A single tryptophan, the only one in the whole chain, marks the site studied here. It sits in a strand, with an aspartate and a glycine just before it and a glutamate just after. More acidic residues lie on neighbouring strands, along with an arginine, a histidine and a few aromatic and greasy side chains. The surface therefore offers a binder both charge and grease to work with.

The target is the Regulator of ribonuclease activity B domain-containing protein from Solimonas, possibly one domain of it. Every structure and every verdict on binding in these notes is computed; none is measured.

Target sequence: MSEEATLEGEHREREQNRLAVEALEDNGDDLATPREIDHFIYFDDLDGLTRFEQQVQGLGFRLRHHVETEQGRPGLQVYRIDIPSLERIDEVTLPLYRAALACGGQYDGWESQVVE

The binder is a nanobody, a single antibody domain that usually meets its target through three loops, CDR1, CDR2 and CDR3. Residues are numbered sequentially along each chain shown.

Starting design: QVQLQESGGGLVMTGGSLRLSCAVSGRTSGIYVMAWFRQAPGKEREFVSGMNLFRGLTYSADSVKDRFTISRDKTKNTVYLQMNSLKPEDTAVYYCAADVRFGHGGISRLSAYYYWGQGTQVTVSS

Predicted complex (target, then binder):
């Protein structure tokens, strides 16, 4: 993975984060209350999944579910308590994005219950 | 505004198969997650398998992941649970559940679901 391709991917992730934060705000979220935020990652194989899970556990993420795509790709849903503000969310998701790439996976984004 | 109706339950021998269906009617746009739960006599309702419809993800409890497969038919607003290699321990009432928001704590939590079906009985005999 070239440095240029990685930076392009990270720019796309920042843009997706902005859209997700806007969606929370549009639904009444204060964007300031800590809550569990779930993240979704898919992998080419179980070895990459295992490496990723162990790596992000060191960052404080916990496993919620092992998942599969409809096509049978293995994946993880992991969570951590974070604040989904514009100022903070990139610092939460970009380490996961990078870890996913390093482990032969694809970071697909995050979800949060609306907190008013 | 959303109604769920399960079907496909019945009596089956150990090792057999059943396919449950959950028909969704009413205001179906915006349903984000759907899941199957089950409740055996004297036990709490437990997660079996679910689908995040927005992301196209499937989830299964460890006890069933090698035997049960959740799927959907977008054109019929129907979610299915294919249950293979059935065991007496699978005997339960199976409920379909849905929500328009992905709830706190993820797809396996009961509190994530606002809409529920009436349930369908599955009985696995030895």
């Amino acid at each position: 993975m070239s440095e240029e391709a990685t930076l392009e991917g990270e720019h796309r992730e920042r843009e997706q984060n902005r859209l997700a934060v806007e969606a929370l705000e549009d639904n009444g979220d204060d964007l300031a209350t800590p809550r569990e935020i779930d993240h979704f990652i898919y992998f080419d194989d179980l070895d990459g999944l295992t490496r990723f899970e162990q790596q992000v556990q060191g960052l404080g993420f916990r496993l919620r579910h092992h998942v599969e795509t409809e096509q049978g790709r293995p994946g993880l849903q992991v969570y951590r308590i974070d604040i989904p503000s514009l100022e903070r969310i990139d610092e939460v998701t970009l380490p996961l994005y990078r870890a996913a790439l390093a482990c032969g996976g694809q970071y697909d984004g995050w979800e949060s219950q609306v907190v008013e | 505004q959303v109604q769920l109706q399960e079907s496909g339950g019945g009596l089956v021998m150990t090792g057999g198969s059943l396919r449950l269906s959950c028909a969704v009617s009413g205001r179906t746009s915006g349903i984000y997650v759907m899941a199957w739960f089950r409740q055996a006599p004297g036990k709490e309702r437990e997660f079996v398998s679910g689908m995040n419809l927005f992301r196209g993800l499937t989830y299964s409890a460890d006890s069933v992941k090698d035997r049960f497969t959740i799927s959907r038919d977008k054109t019929k607003n129907t979610v299915y649970l294919q249950m293979n290699s059935l065991k007496p321990e699978d005997t339960a009432v199976y409920y379909c559940a849905a929500d328009v928001r992905f709830g706190h704590g993820g797809i396996s939590r009961l509190s994530a679901y606002y809409y529920w079906g009436q349930g369908t009985q599955v009985t696995v005999s030895s």

The model cannot settle on how this starting design sits on the target, so its contacts are unknown. Each step below alters the best design so far and is compared with it.

## Step 1: N52K and G106A

Two changes come together. In CDR2, Asn52 becomes lysine, swapping a neutral polar side chain for a long positive one. In CDR3, Gly106 becomes alanine, which adds one methyl group. What the old residues touch is unknown.

Computed binding stays level, so the starting design remains the best design so far. The new pose is no clearer, and the contacts cannot say whether the two changes do nothing or offset each other.

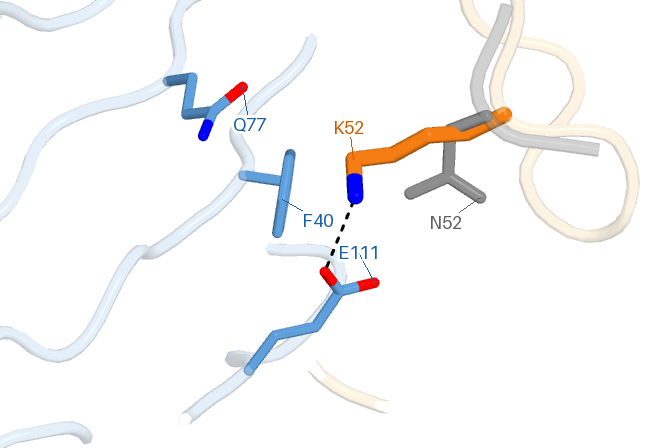
N52K in close-up, with the old side chain in gray, the new one in orange and the target's Phe40, Gln77 and Glu111 in blue. Only one of the repeated predictions is pictured each time, with dashes for its possible hydrogen bonds; the discussion ignores those that don't recur across predictions.

## Step 2: S108M

Ser108, in CDR3, is small and polar. Methionine is longer and greasy. The serine's surroundings are still unresolved.

The change is predicted to impair binding, and the starting design is kept. Methionine has no reliable placement either, so no contact explains the drop.

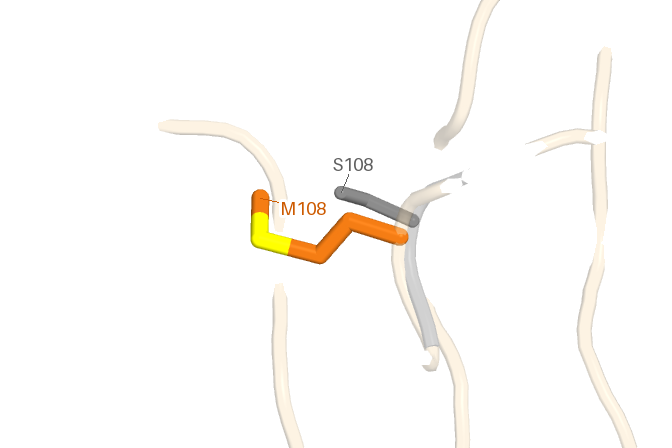
S108M in close-up, the old binder laid onto the new pose, with no target residue close enough to be drawn.

## Step 3: R55Y

Arg55 is a positively charged residue in CDR2. Tyrosine replaces the charge with an aromatic ring that can still hydrogen-bond. The arginine's partners are not yet known.

This version scores below the best design so far, which stays as it was. The pose remains uncertain, so the cause is open.

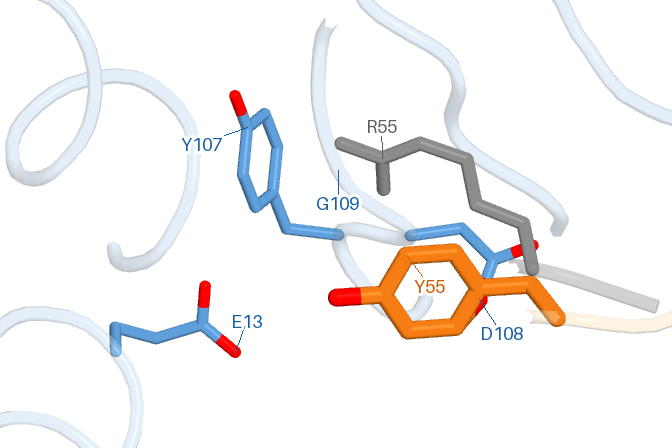
R55Y in close-up, the old binder laid onto the new pose, with the target's Glu13, Tyr107, Asp108 and Gly109.

## Step 4: R55M

The same arginine now becomes methionine, which keeps much of the length but has neither charge nor hydrogen-bonding groups.

Computed binding goes down again, and the starting design carries on. There is still no dependable pose, but both replacements remove a positive charge, which may matter on a surface this acidic.

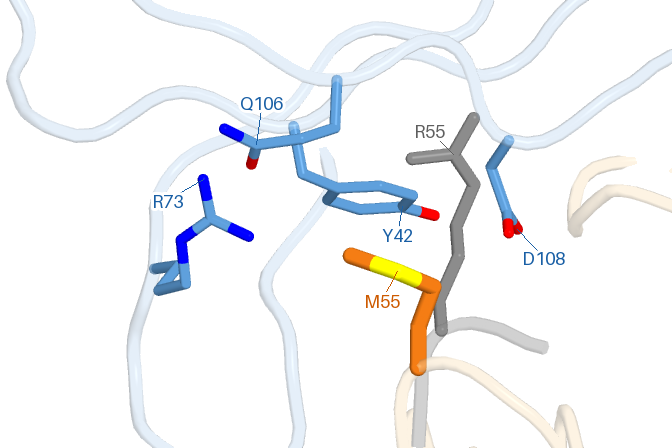
R55M in close-up, the old binder laid onto the new pose, with the target's Tyr42, Arg73, Gln106 and Asp108.

## Step 5: L57D and Y59L

Both changes fall in CDR2. Leu57 gives up its greasy side chain for a negative one, while Tyr59 loses its ring and hydroxyl and becomes leucine. Neither old residue has a known partner.

The pair scores about even with the best design so far, which is retained. With the pose unresolved, the two effects cannot be separated.

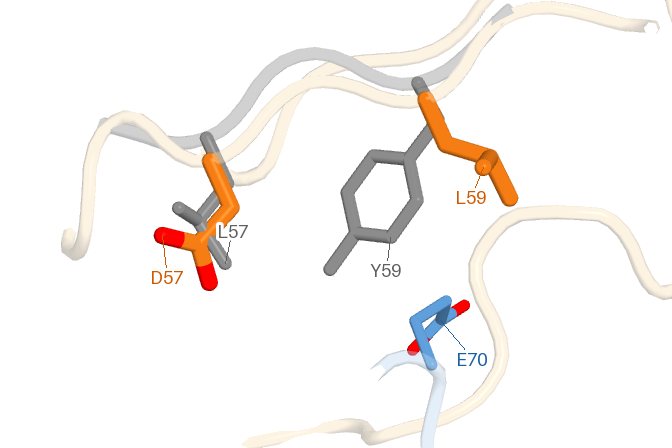
L57D and Y59L in close-up, the old binder laid onto the new pose, with the target's Glu70.

## Step 6: L57S and I107H

Leu57 becomes serine, small and polar. In CDR3, Ile107 becomes histidine, so a second greasy residue turns polar. The contacts of both originals are unknown.

Together they are predicted to impair binding, and the best design so far does not change. Two greasy side chains are lost at once, and nothing here shows which loss counts.

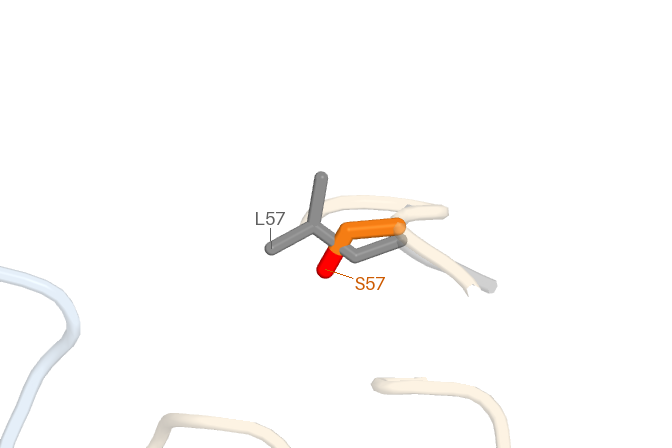
L57S in close-up, the old binder laid onto the new pose, with no target residue close enough to be drawn.

## Step 7: Y32T and L57F

In CDR1, Tyr32 becomes threonine, losing its aromatic ring. In CDR2, Leu57 becomes phenylalanine, staying greasy but growing bulkier. Again, the old contacts are not resolved.

This combination scores below the best design so far and is set aside. The fault could lie with the missing tyrosine, the larger residue 57 or both, and the uncertain pose does not help to choose.

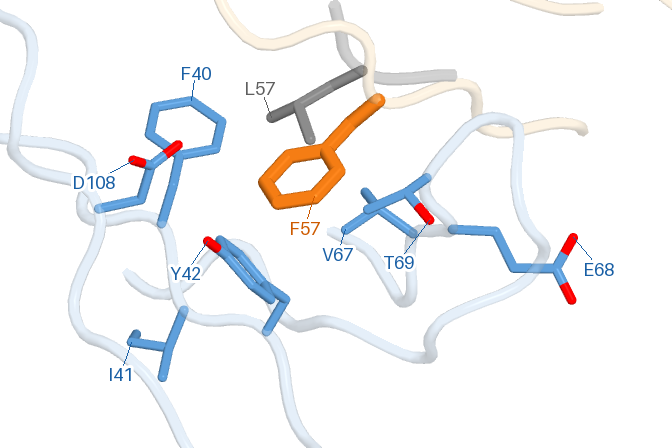
L57F in close-up, with the target's Phe40, Ile41, Tyr42, Val67, Glu68, Thr69 and Asp108.

## Step 8: F102N

Phe102 is a large aromatic residue in CDR3. Asparagine is smaller and polar. The model gives no trustworthy partner for the phenylalanine.

Computed binding goes down, so the starting design is still the one to beat. Losing a large greasy surface is a possible reason, though no contact confirms it.

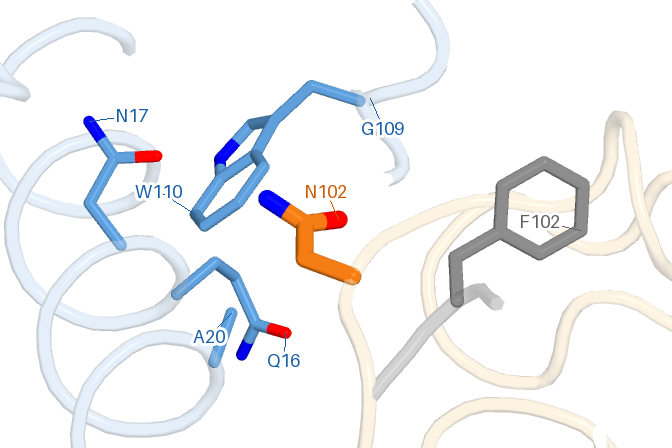
F102N in close-up, the old binder laid onto the new pose, with the target's Gln16, Asn17, Ala20, Gly109 and Trp110.

## Step 9: S108D

Position 108 in CDR3 returns, this time with serine becoming aspartate, which is still small but negatively charged. The serine's contacts remain unknown.

Computed binding goes up by a large margin, and S108D becomes the best design so far. The model now settles on a pose, with Asp108 lying against the target's His65. An acidic side chain may suit a histidine, which can carry positive charge, better than serine or methionine does.

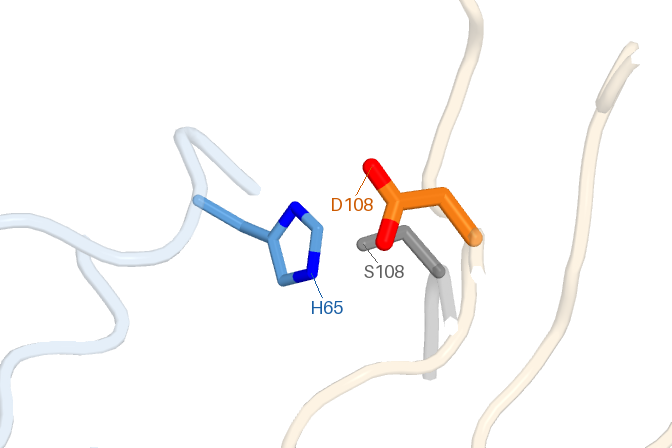
S108D in close-up, with the target's His65.

## Step 10: L57N

With a pose available, Leu57 can be placed. It nestles among the target's Phe40, Tyr42, Val67 and Thr69. The change to asparagine keeps a similar size but makes the side chain polar.

Computed binding drops steeply, and the S108D design is kept. The model loses its clear pose altogether. A likely reason is that a polar amide is a poor match for such a largely greasy pocket.

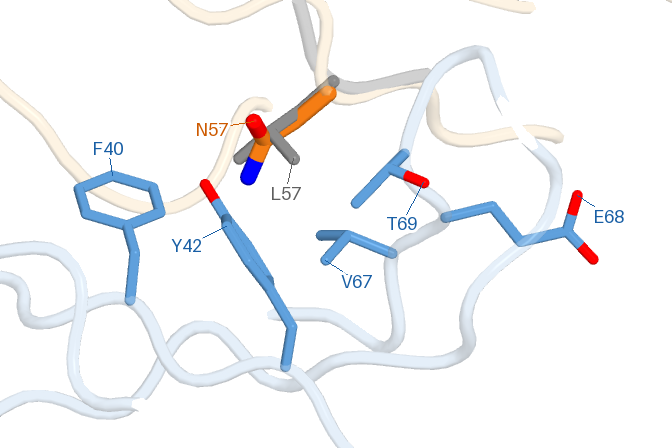
L57N in close-up, laid onto the earlier design's pose, with the target's Phe40, Tyr42, Val67, Glu68 and Thr69.

## Step 11: T58R and G105P

Thr58, in CDR2, pairs backbone to backbone with the target's Glu68, and its side chain also hydrogen-bonds to that residue's backbone. Gly105, in CDR3, uses its own backbone to hydrogen-bond with Arg64 and Gln77 of the target. Thr58 becomes arginine and Gly105 becomes proline.

The pair is predicted to improve binding greatly and becomes the best design so far. Arg58 keeps the backbone pairing and adds a salt bridge with Glu68, while Pro105 rests against Arg64 and Gln113. The new charge pair is a plausible source of the gain, but this step alone cannot divide the credit.

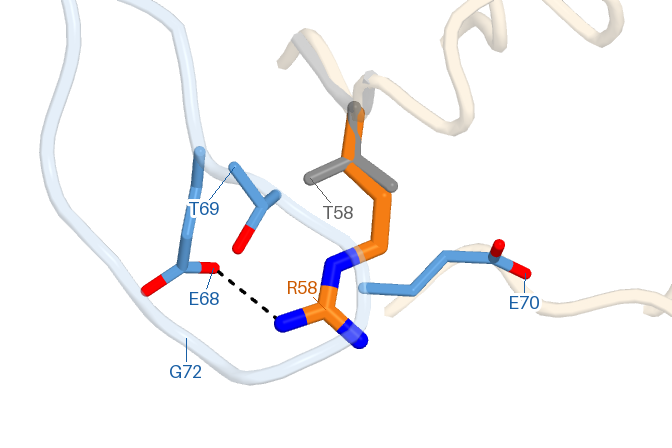
T58R in close-up, with the target's Glu68, Thr69, Glu70 and Gly72.

## Step 12: R58S

Arg58, with its backbone pairing and salt bridge to the target's Glu68, now becomes serine, which is short and uncharged. Pro105 stays in place.

This version scores below the best design so far, which is kept. Ser58 retains the backbone pairing and hydrogen-bonds to Glu68's backbone, much as threonine did, but the salt bridge is gone. The binder's Met51 also loses its contact with Glu70. The missing charge pair probably accounts for some of the drop.

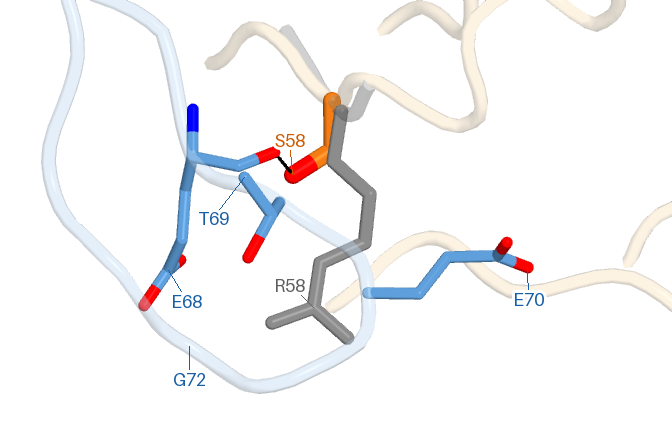
R58S in close-up, with the target's Glu68, Thr69, Glu70 and Gly72.

## Step 13: R58K and Y59N

Arg58 becomes lysine, which keeps the positive charge. Its neighbour Tyr59, which leans on the target's His65 and Val67 and hydrogen-bonds to Gln77, becomes asparagine.

Computed binding goes down sharply, and the best design so far stands. Lys58 keeps the backbone pairing and touches Glu68, but without a salt bridge. Asn59 gives up all the tyrosine's contacts for one hydrogen bond to His66's backbone. The binder's Arg55 gains a bond to Asp108's backbone, which evidently does not make up the difference. Both positions lose something, so the blame stays shared.

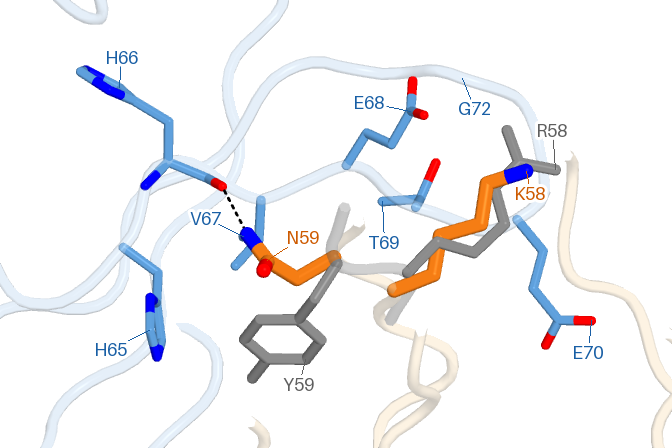
R58K and Y59N in close-up, with the target's His65, His66, Val67, Glu68, Thr69, Glu70 and Gly72.

## Step 14: R58P

Arg58 now becomes proline, which is rigid, uncharged and limited in the hydrogen bonds its backbone can form.

The change is predicted to impair binding severely, so Arg58 stays. Pro58 has only a faint contact with the target's Glu68, having lost both the backbone pairing and the salt bridge. In CDR3, Pro105 lets go of Gln113 and Ile107 of His65. Losing both links to Glu68 at once is the likeliest cause.

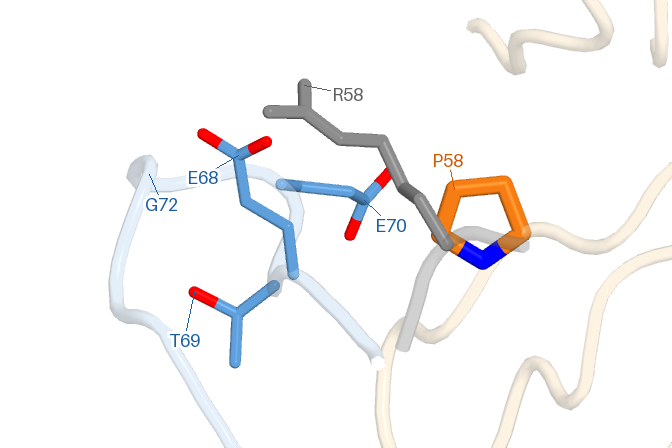
R58P in close-up, with the target's Glu68, Thr69, Glu70 and Gly72.

## Step 15: P105G

Pro105, which rests against the target's Arg64 and Gln113, goes back to glycine while Arg58 remains.

Computed binding is essentially unchanged, and the proline version is kept. Gly105 trades those contacts for a backbone hydrogen bond to Arg64, perhaps an even exchange. With step 12, this suggests that arginine at 58 matters more than proline at 105.

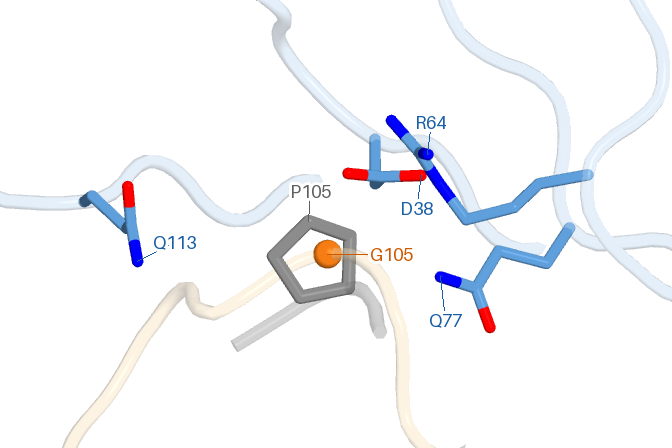
P105G in close-up, with the target's Asp38, Arg64, Gln77 and Gln113.

## Step 16: G103N and G106Y

Two CDR3 glycines change together. Gly103 only grazes the target's Glu111, Ser112 and Gln113, and Gly106 has no steady contact. They become asparagine and tyrosine.

The pair scores above the best design so far and takes its place. Asn103 sits against Glu111 and Ser112 and hydrogen-bonds to Ser112's backbone. Tyr106 hydrogen-bonds to Glu36 and lies against Arg64 and Gln113. Nearby, the binder's Phe102 gains contact with Ala23 and Val114, and His104 gains a backbone hydrogen bond to Glu111. Side chains now reach the target where glycine had none to offer, but the two contributions are not separated.

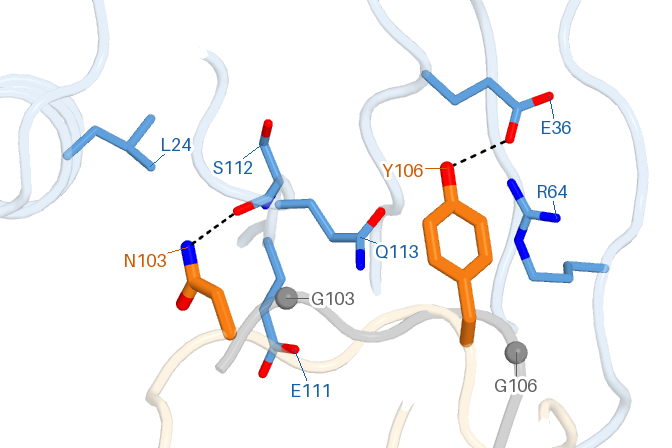
G103N and G106Y in close-up, with the target's Leu24, Glu36, Arg64, Glu111, Ser112 and Gln113.

## Step 17: R109E

Arg109, in CDR3, sits close to the target's Arg64, two positive charges side by side. Glutamate reverses the binder's charge there.

Computed binding goes down, and the best design so far is unchanged. Glu109 makes no steady contact. Elsewhere, the binder's Asn52 loses its hydrogen bond to Glu111, and Phe102 leaves Ala23 and Leu24, though Phe102 gains Glu111, Arg58 gains Glu70 and Pro105 regains Arg64. The lost contacts may outweigh the relief of the charge clash.

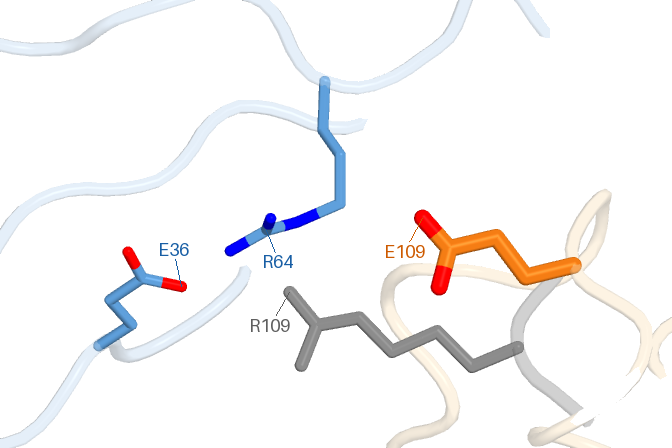
R109E in close-up, with the target's Glu36 and Arg64.

## The design that stands

The overall best is the design from step 16, which carries T58R, G103N, G105P, G106Y and S108D. It is predicted to bind far better than the start, in a pose the model holds with confidence.

Final design: QVQLQESGGGLVMTGGSLRLSCAVSGRTSGIYVMAWFRQAPGKEREFVSGMNLFRGLRYSADSVKDRFTISRDKTKNTVYLQMNSLKPEDTAVYYCAADVRFNHPYIDRLSAYYYWGQGTQVTVSS

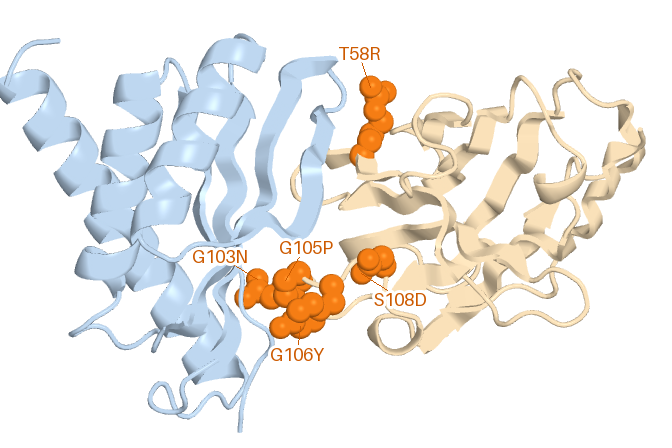
The whole final complex, with the target in pale blue, the binder in pale orange and the side chains that differ from the start as orange spheres.

## What this target wants from a binder

The predictions favor positive charge in CDR2 facing the target's acidic residues. Arg58 pairs with Glu68; serine there scores lower and proline much lower, while lysine was tried only alongside Y59N. Arg55 forms salt bridges with Asp108 and Glu111, and both replacements scored lower, though before the pose was clear. In the framework, Arg72 pairs with Glu70 but was never varied.

Between these charges, position 57 favors a greasy side chain against Phe40, Tyr42 and Val67. Asparagine is costly there. The other replacements came with second changes and no clear pose, and the aspartate pair made no difference, so the rule is not absolute.

In CDR3, position 108 favors a small acid beside His65, over serine or methionine. Position 102 favors an aromatic, which lies against Ala23, Leu24, Asn27 and Val114. Asparagine at 103 and tyrosine at 106 look useful as a pair, reaching Ser112 and Glu36. Position 105 accepts glycine or proline about equally.

What to avoid, on these predictions, is proline at 58, a polar amide at 57, and the loss of arginine at 55. Nor should a charge be reversed just because it looks badly placed: Arg109 sits near Arg64, yet glutamate scores lower.